# Nanobody substitutions against a bacterial PfkB family carbohydrate kinase

The target was a bacterial carbohydrate kinase of the PfkB family, possibly a single domain of the full protein.

Target sequence: MKVLNVGSLNIDHTYQLERIVAPGETITSKQMSVYAGGKGLNQSIAIARAGIEVYHAGKIGIDGQFLIELCNDSGVNSTFIETGVIPTGNAIIQVTSQGQNSIILYPGANRSLDKAWMTKF

Starting nanobody (VHH) sequence: QVQLQESGGGLVQAGGSLRLSCAASGNTSSIITMGWYRQAPGKEREFVAGIFGFITAYADSVKGRFTISRDNAKNTVYLQMNSLKPEDTAVYYCAADVRGPNDPYWGQGTQVTVSS

Here is the predicted structure of the unmutated complex.
Amino acid sequence: MKVLNVGSLNIDHTYQLERIVAPGETITSKQMSVYAGGKGLNQSIAIARAGIEVYHAGKIGIDGQFLIELCNDSGVNSTFIETGVIPTGNAIIQVTSQGQNSIILYPGANRSLDKAWMTKF
Amino acid sequence: QVQLQESGGGLVQAGGSLRLSCAASGNTSSIITMGWYRQAPGKEREFVAGIFGFITAYADSVKGRFTISRDNAKNTVYLQMNSLKPEDTAVYYCAADVRGPNDPYWGQGTQVTVSS
């Protein structure tokens, strides 16, 4: 069984903080981590982990080449992931030890996943 | 507002080389990324190469033959095209993504024709 999964790819920057930063405030994070993200990509990886042949279709920027490497390492076929000049979708995620979070999302290249583009598949 | 001007296109024999230039003017401080696309007759425009800071990316069809570079002082990107093939024949467009929600800016294009 072959699956074509069309969906978002993100670069998630996660900051571990004591509290969510307030307007006008500067605070120091305890730790920052960069993760591959996006609902679409996470679904494709889960399908591959279940042993199903999966292709991911989506768009990234020049900054997102490591997402191609992750696909290859996870058994997701990246043939239909297109690279362009619009930056990869990304998120800035603040997380506190008490479980609060705040997310700033930049859709980036994901905003180009429209009906016209999808007709190629 | 950003304006992009390509140069360096032309006719070249297969196996030959060309160097394309794209000079940016106007609000160049707003530019985030620059890159090259190409469009052959009857085909969709396709990504060729791009540069974002020190990170570069290339289409599979041109890896190892084309090199993108940037001169920040001149707001110019270059595409060195080596080992050219007839299938590289296309109009080559410079593109720039800028800060904000707008679509990329595009140059007018420069014709590259590779003869066998």

The site combined the target's loop residues I62, D63, V85, I86 and P87 with strand residues T83, G84 and Y106 and helical residues Q65, R111 and K120. Numbering is sequential along each chain and follows no antibody scheme.

In the starting binder, T33 in CDR1 and framework Y37 hydrogen-bonded to the backbone of target V85, a residue also enclosed by A95, D97 and P104 of CDR3. The binder's CDR2 residues F52, I55 and A57 gathered around target I62. Framework F47 lay against target T83 and G84, and framework E44 formed a salt bridge with target K120.

None of these nanobodies was made or assayed; all structures and binding outcomes were computed.

## 1. T56N + P104Y

What T56N + P104Y did to predicted binding was weaken it greatly. In CDR2, T56 had only grazed target I62, whereas P104 in CDR3 had rested against target V85 and I86. The variant could not be placed reliably on the target. A large tyrosine may not have fitted where the compact proline sat, though its effect could not be separated from that of N56.

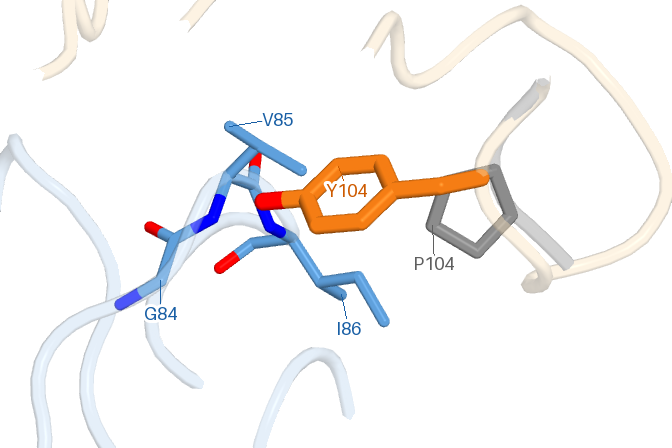
P104Y overlaid on the earlier pose near target G84, V85 and I86, with the old side chain gray, the new one orange and target residues blue. Throughout, dashed lines are the polar contacts of just the one model drawn; some don't hold up in repeat predictions, and the text doesn't count them.

## 2. T33L + A57L

The thing to know about T33L + A57L is that it severely weakened the modelled interaction, leaving no dependable pose. Binder T33 had hydrogen-bonded to the backbone of target V85, and A57 had sat against target I62 and Q65. Leucine has no hydroxyl and added bulk at both positions, so a lost hydrogen bond, crowding or both could have been responsible.

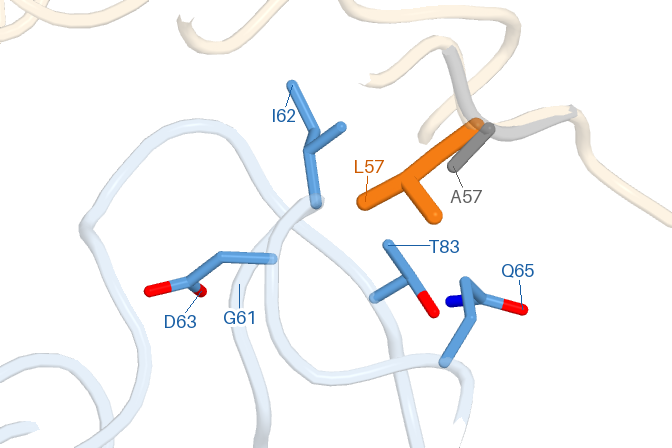
A57L overlaid on the earlier pose near target I62, D63, Q65 and T83.

## 3. G100E

According to the prediction, G100E likely diminished binding sharply. G100 in CDR3 had made only glancing contact with target Y106, and the variant had no well-defined placement. That contact did not explain so large a loss; the loop may have needed glycine's backbone freedom.

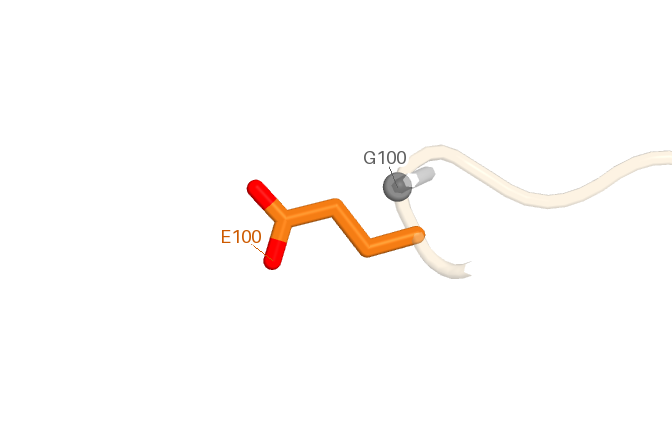
G100E overlaid on the earlier pose, with no target residue near enough to draw.

## 4. I55F + A57S

The effect of I55F + A57S was to weaken computed binding drastically. Both CDR2 residues had leaned on target I62, with A57 also reaching target Q65, and no credible complex emerged once they were replaced. A bulkier ring and a new polar hydroxyl might each have disturbed the nonpolar fit around I62.

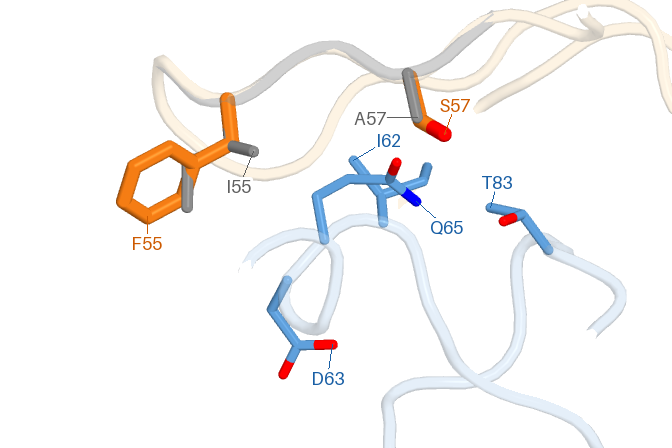
I55F + A57S overlaid on the earlier pose near target I62, D63, Q65 and T83.

## 5. G50T + I55L

The main point about G50T + I55L is that it left the predicted interaction far weaker, with an uncertain pose. In CDR2, G50 had skirted target I62 and I55 had pressed against it. Threonine added a branched side chain where there may have been no room, while leucine altered the shape of an existing contact.

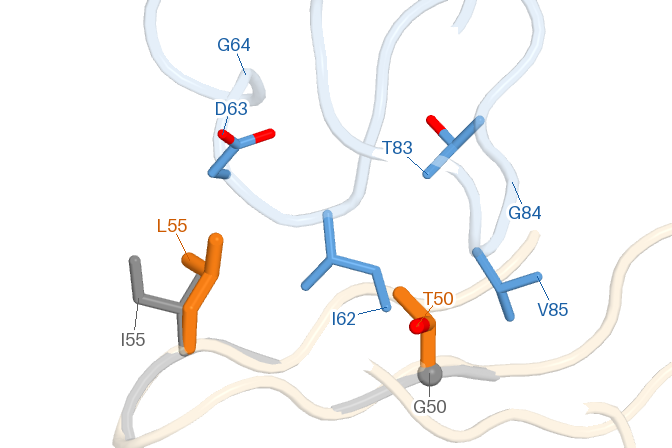
G50T + I55L overlaid on the earlier pose near target I62, D63, G84 and V85.

## 6. A95L

From what the model said, A95L likely reduced binding by a wide margin. The methyl group of A95, at the base of CDR3, had touched target V85, and the variant gave no trustworthy pose. Since leucine is also nonpolar, size was the probable problem: it may have filled space that V85 needed.

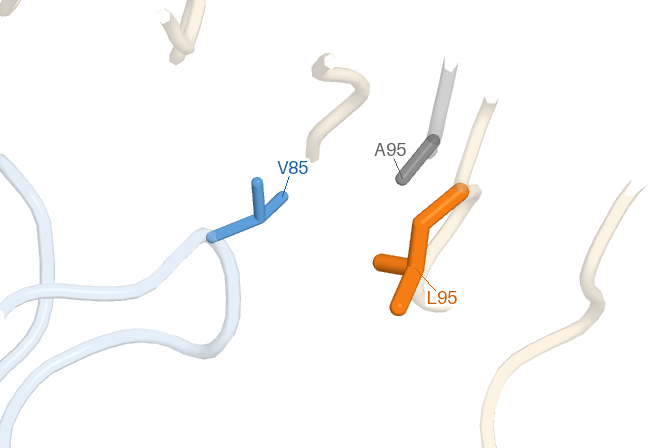
A95L beside target V85.

## 7. A95R

What A95R did to modelled binding was weaken it severely. The snug contact between binder A95 and target V85 gave way to an unresolved placement. Arginine brought charge as well as length to a nonpolar spot, but together with A95L the result suggested that this position needed a small side chain.

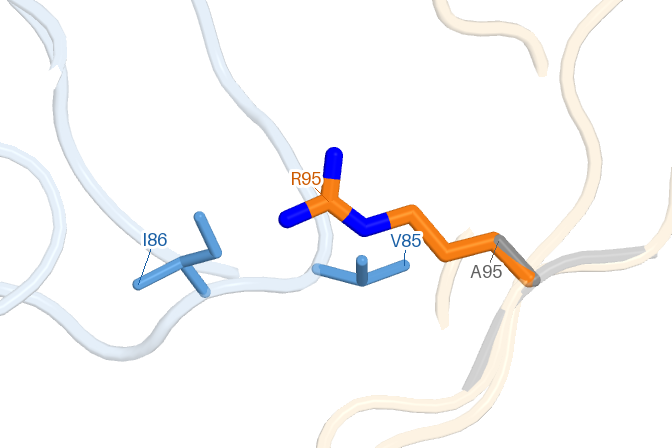
A95R overlaid on the earlier pose near target V85 and I86.

## 8. F52H

The thing to know about F52H is that it left the predicted interaction about as strong as before. F52 in CDR2 had covered target I62 and D63, whereas the smaller, more polar histidine only brushed I62. Binder T33 also lost its hydrogen bond to target V85. The contacts did not explain why these losses cost so little, and the starting design remained the running best.

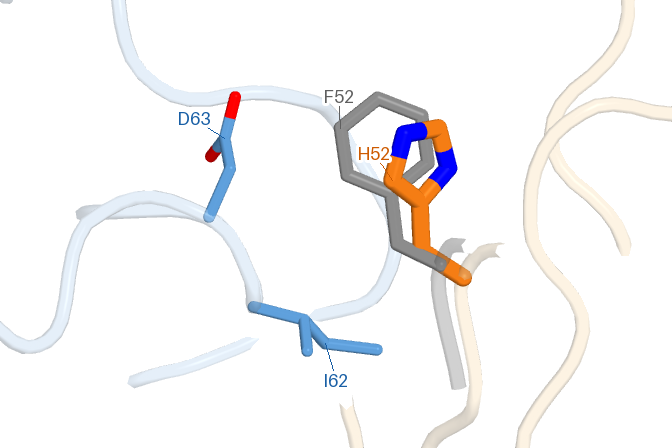
F52H beside target I62 and D63.

## 9. D97H + N102D

Going by the model, D97H + N102D likely enhanced binding, and this CDR3 variant became the running best. D97 had contacted target V85 and I86, while H97 lay against V85 and P87. N102 had scarcely reached target R111, while D102 settled against it and formed a salt bridge.

The pair thus removed a carboxylate from a nonpolar patch and placed one beside a positive charge. Both changes made chemical sense, but neither was tried alone.

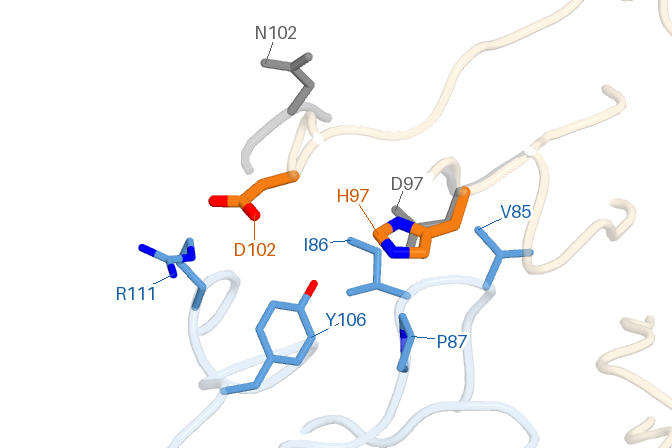
D97H + N102D with target V85, I86, P87, Y106 and R111.

## 10. G35Y + G50A

The effect of G35Y + G50A on predicted binding was to weaken it greatly. G35 in CDR1 had lain just within reach of target V85, as G50 in CDR2 had of target I62. No reliable pose was found for the variant. These glycines may have helped by leaving room for the target's side chains, despite making little contact themselves.

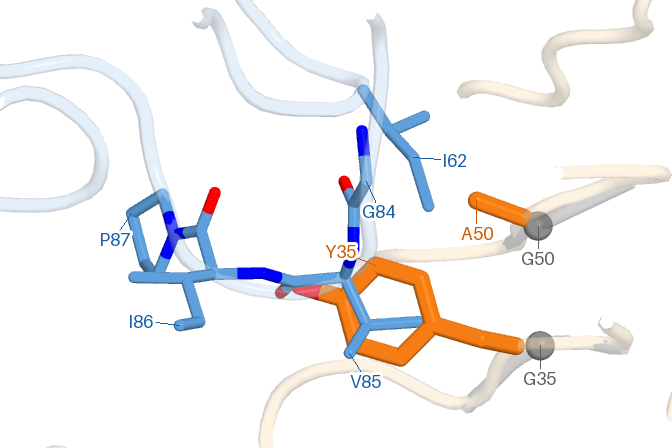
G35Y + G50A overlaid on the earlier pose near target I62, G84, V85, I86 and P87.

## 11. G50T + F52G

The main point about G50T + F52G is that it sharply weakened the computed interaction and left the pose undetermined. It added bulk at binder position 50, on the edge of target I62, and removed the ring that had covered target I62 and D63. G50T had also appeared in variant 5, which cast suspicion on it without isolating it.

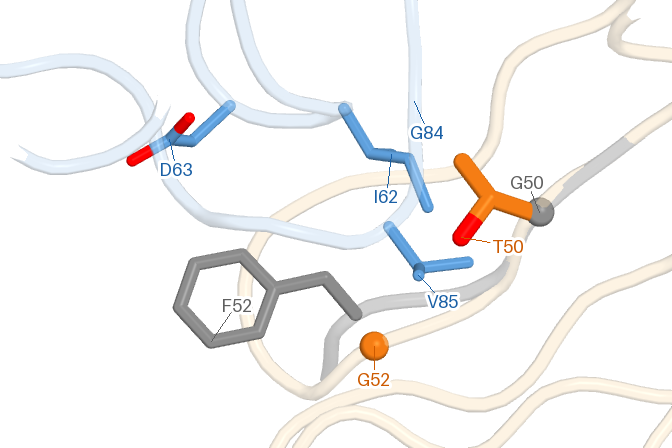
G50T + F52G overlaid on the earlier pose near target I62, D63, G84 and V85.

## 12. T33Q + F52L

According to the prediction, T33Q + F52L likely diminished binding. In the running best, T33 touched target I62 and V85 and hydrogen-bonded to the V85 backbone. Q33 kept the bond and the I62 contact but no longer nestled against V85. Binder L52 met target I62 and D63 as phenylalanine had. The longer glutamine or the branched leucine may have fitted less well, though the contacts did not settle which.

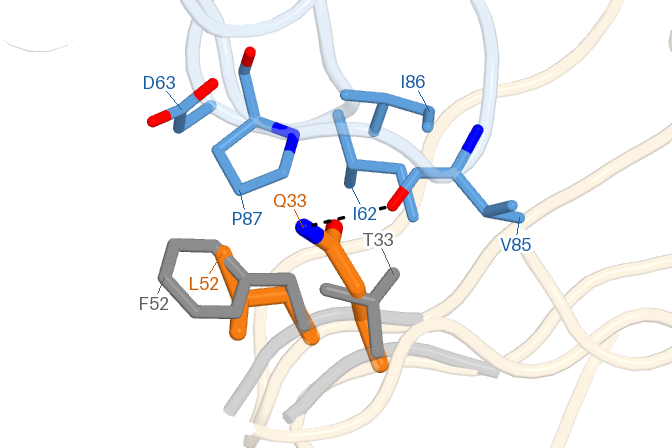
T33Q + F52L with target I62, D63, V85, I86 and P87.

## 13. T56I

What T56I did to predicted binding was leave it essentially as it was. Both side chains at this CDR2 position only grazed target I62, so the extra nonpolar surface probably found little to cover. Neighbouring binder I55 gained a contact with target D63, but the substitution was not kept.

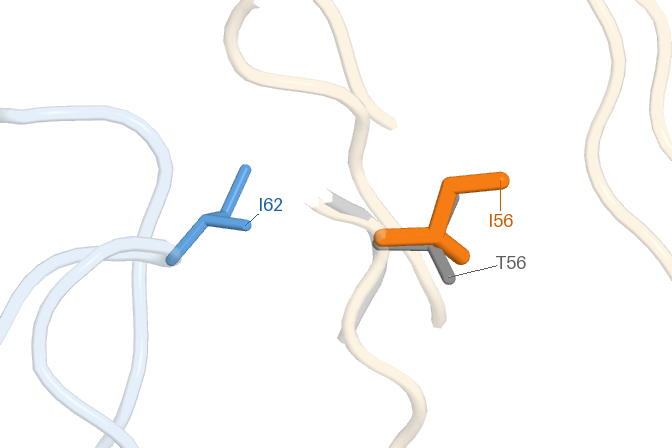
T56I beside target I62.

## 14. I51Y + P104D

The thing to know about I51Y + P104D is that it weakened the modelled interaction. Position 51 in CDR2 stayed at the margin of target I62. In CDR3, D104 kept proline's contact with target I86 but lost V85. Elsewhere, binder I55 gained target D63 and H97 gained target I86, while T33 lost target I62. A charge beside the nonpolar loop was a plausible cost, although the tyrosine could also have contributed.

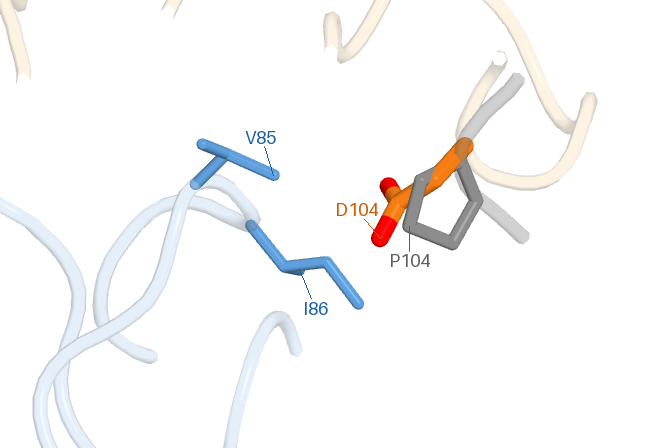
P104D beside target V85 and I86.

## 15. G50N + D102N

From what the model said, G50N + D102N likely cut binding steeply, and no convincing complex remained. D102N removed the charge that had paired with target R111, while G50N introduced a polar side chain near target I62. The starting design had held a pose with N102, which pointed toward crowding at position 50 without proving it.

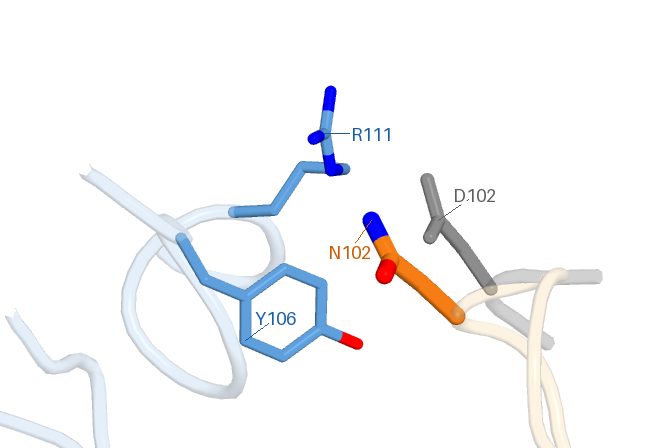
D102N overlaid on the earlier pose near target Y106 and R111.

## 16. T33S + M34V

The effect of T33S + M34V was to strengthen predicted binding, and both CDR1 substitutions joined D97H + N102D in the running best. S33 retained the hydrogen bond to the backbone of target V85 while giving up threonine's close contacts with target I62 and V85. V34, like methionine, hardly touched either.

Binder I55 gained target D63, and H97 gained target I86. The smaller residues may have let neighbouring loops settle closer, but the same two gains had appeared in variant 14, so they were not a full explanation.

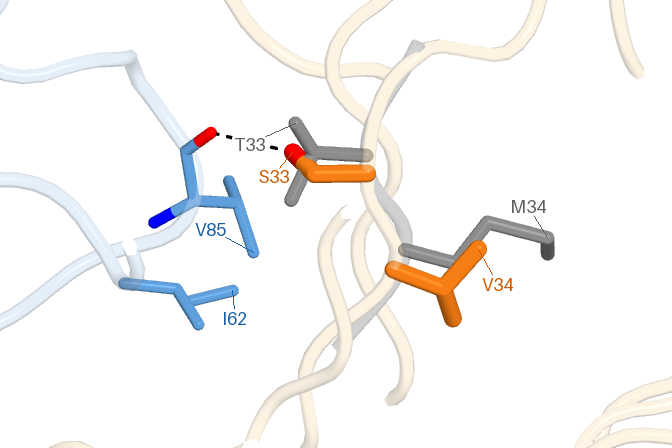
T33S + M34V beside target I62 and V85.

## 17. T56I

The main point about T56I on the new running best is that it greatly weakened the computed interaction. Binder T56 still had only marginal contact with target I62, yet the variant could not be placed with confidence. The contacts did not explain the difference from variant 13; tolerance for isoleucine may have depended on the CDR1 residues.

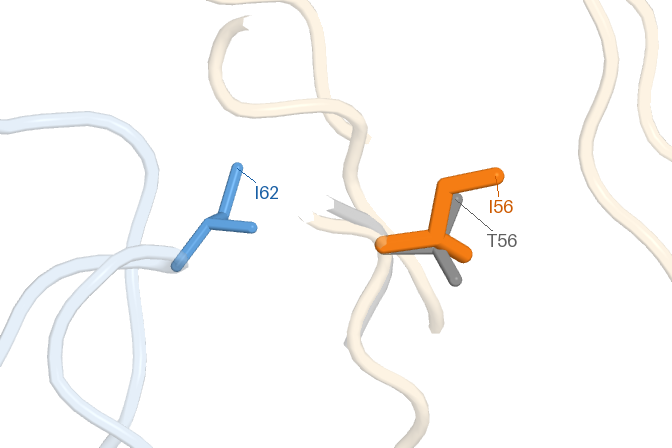
T56I overlaid on the earlier pose near target I62.

## 18. F52M

Going by the model, F52M likely enhanced binding, and it was carried into the running best. M52 in CDR2 preserved the contacts with target I62 and D63 and added target P87. Methionine's flexible, unbranched, nonpolar chain probably let it span both target loops, which phenylalanine, histidine and leucine had not done.

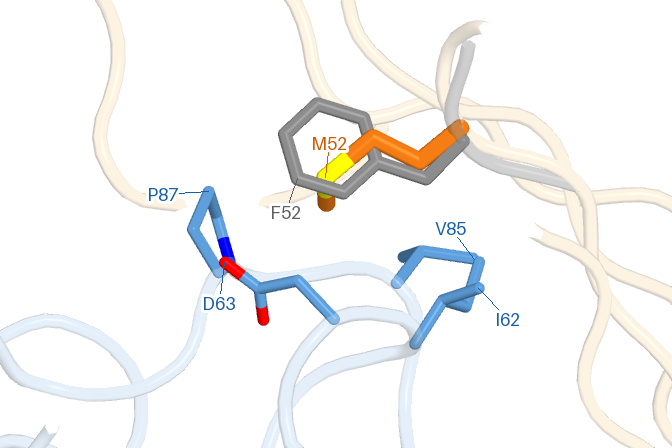
F52M with target I62, D63, V85 and P87.

## 19. S29P + S30A

What S29P + S30A did to predicted binding was leave it about the same. Neither CDR1 position had a persistent target contact before or after, which probably explained the tolerance. The substitutions were not kept.

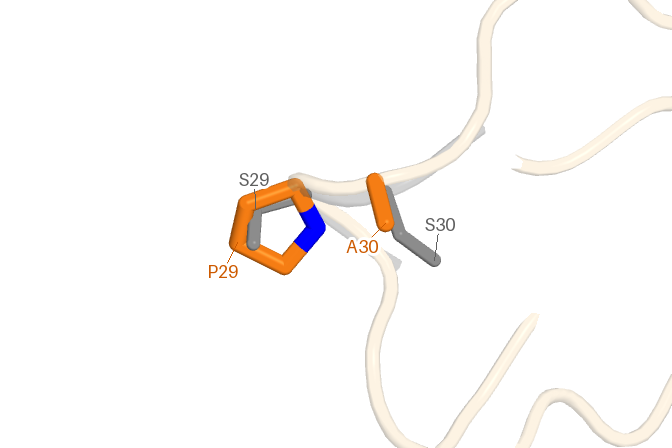
S29P + S30A, with no target residue near enough to draw.

## The overall best design

The best design was variant 18, carrying T33S + M34V + F52M + D97H + N102D. Its predicted binding was far better than that of the start, and its interface was modelled with confidence.

Final sequence: QVQLQESGGGLVQAGGSLRLSCAASGNTSSIISVGWYRQAPGKEREFVAGIMGFITAYADSVKGRFTISRDNAKNTVYLQMNSLKPEDTAVYYCAAHVRGPDDPYWGQGTQVTVSS

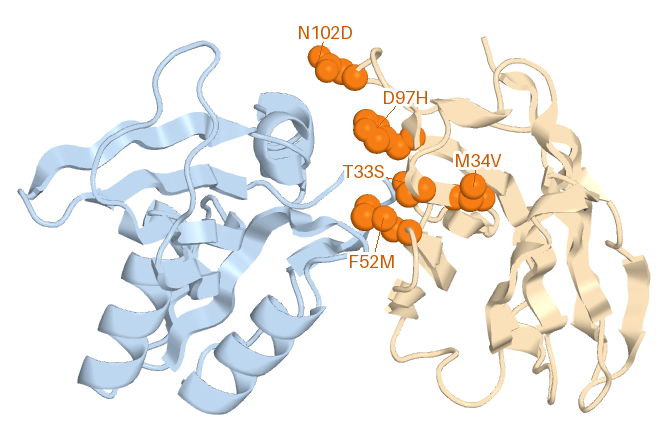
The whole final complex, with the target pale blue, the binder pale orange and side chains that differ from the start as orange spheres.

## What this target wants from a binder

The predictions favored a close fit around target V85 and I62. At V85, that meant hydrogen bonds to the backbone from binder S33 and Y37, a small A95, a compact nonpolar P104, and H97 lying along target V85, I86 and P87. At I62, it meant nonpolar contact from binder F47, I55 and a small A57, with a flexible M52 reaching across to target P87.

Acidic side chains suited the target's basic residues. Binder E44 paired with target K120 in both the starting and final designs. Binder D102 paired with target R111 when introduced, but that bridge was not among the final design's main contacts, so its value was less certain.

The predictions disfavored larger residues at binder position 95, glutamate at 100 and, once CDR1 had changed, isoleucine at 56. On the weaker evidence of paired substitutions, they also favored keeping G35, G50, I55, A57 and P104 and avoiding long side chains at 33. Overall, they favored small or adaptable side chains that left room for the target's two loops.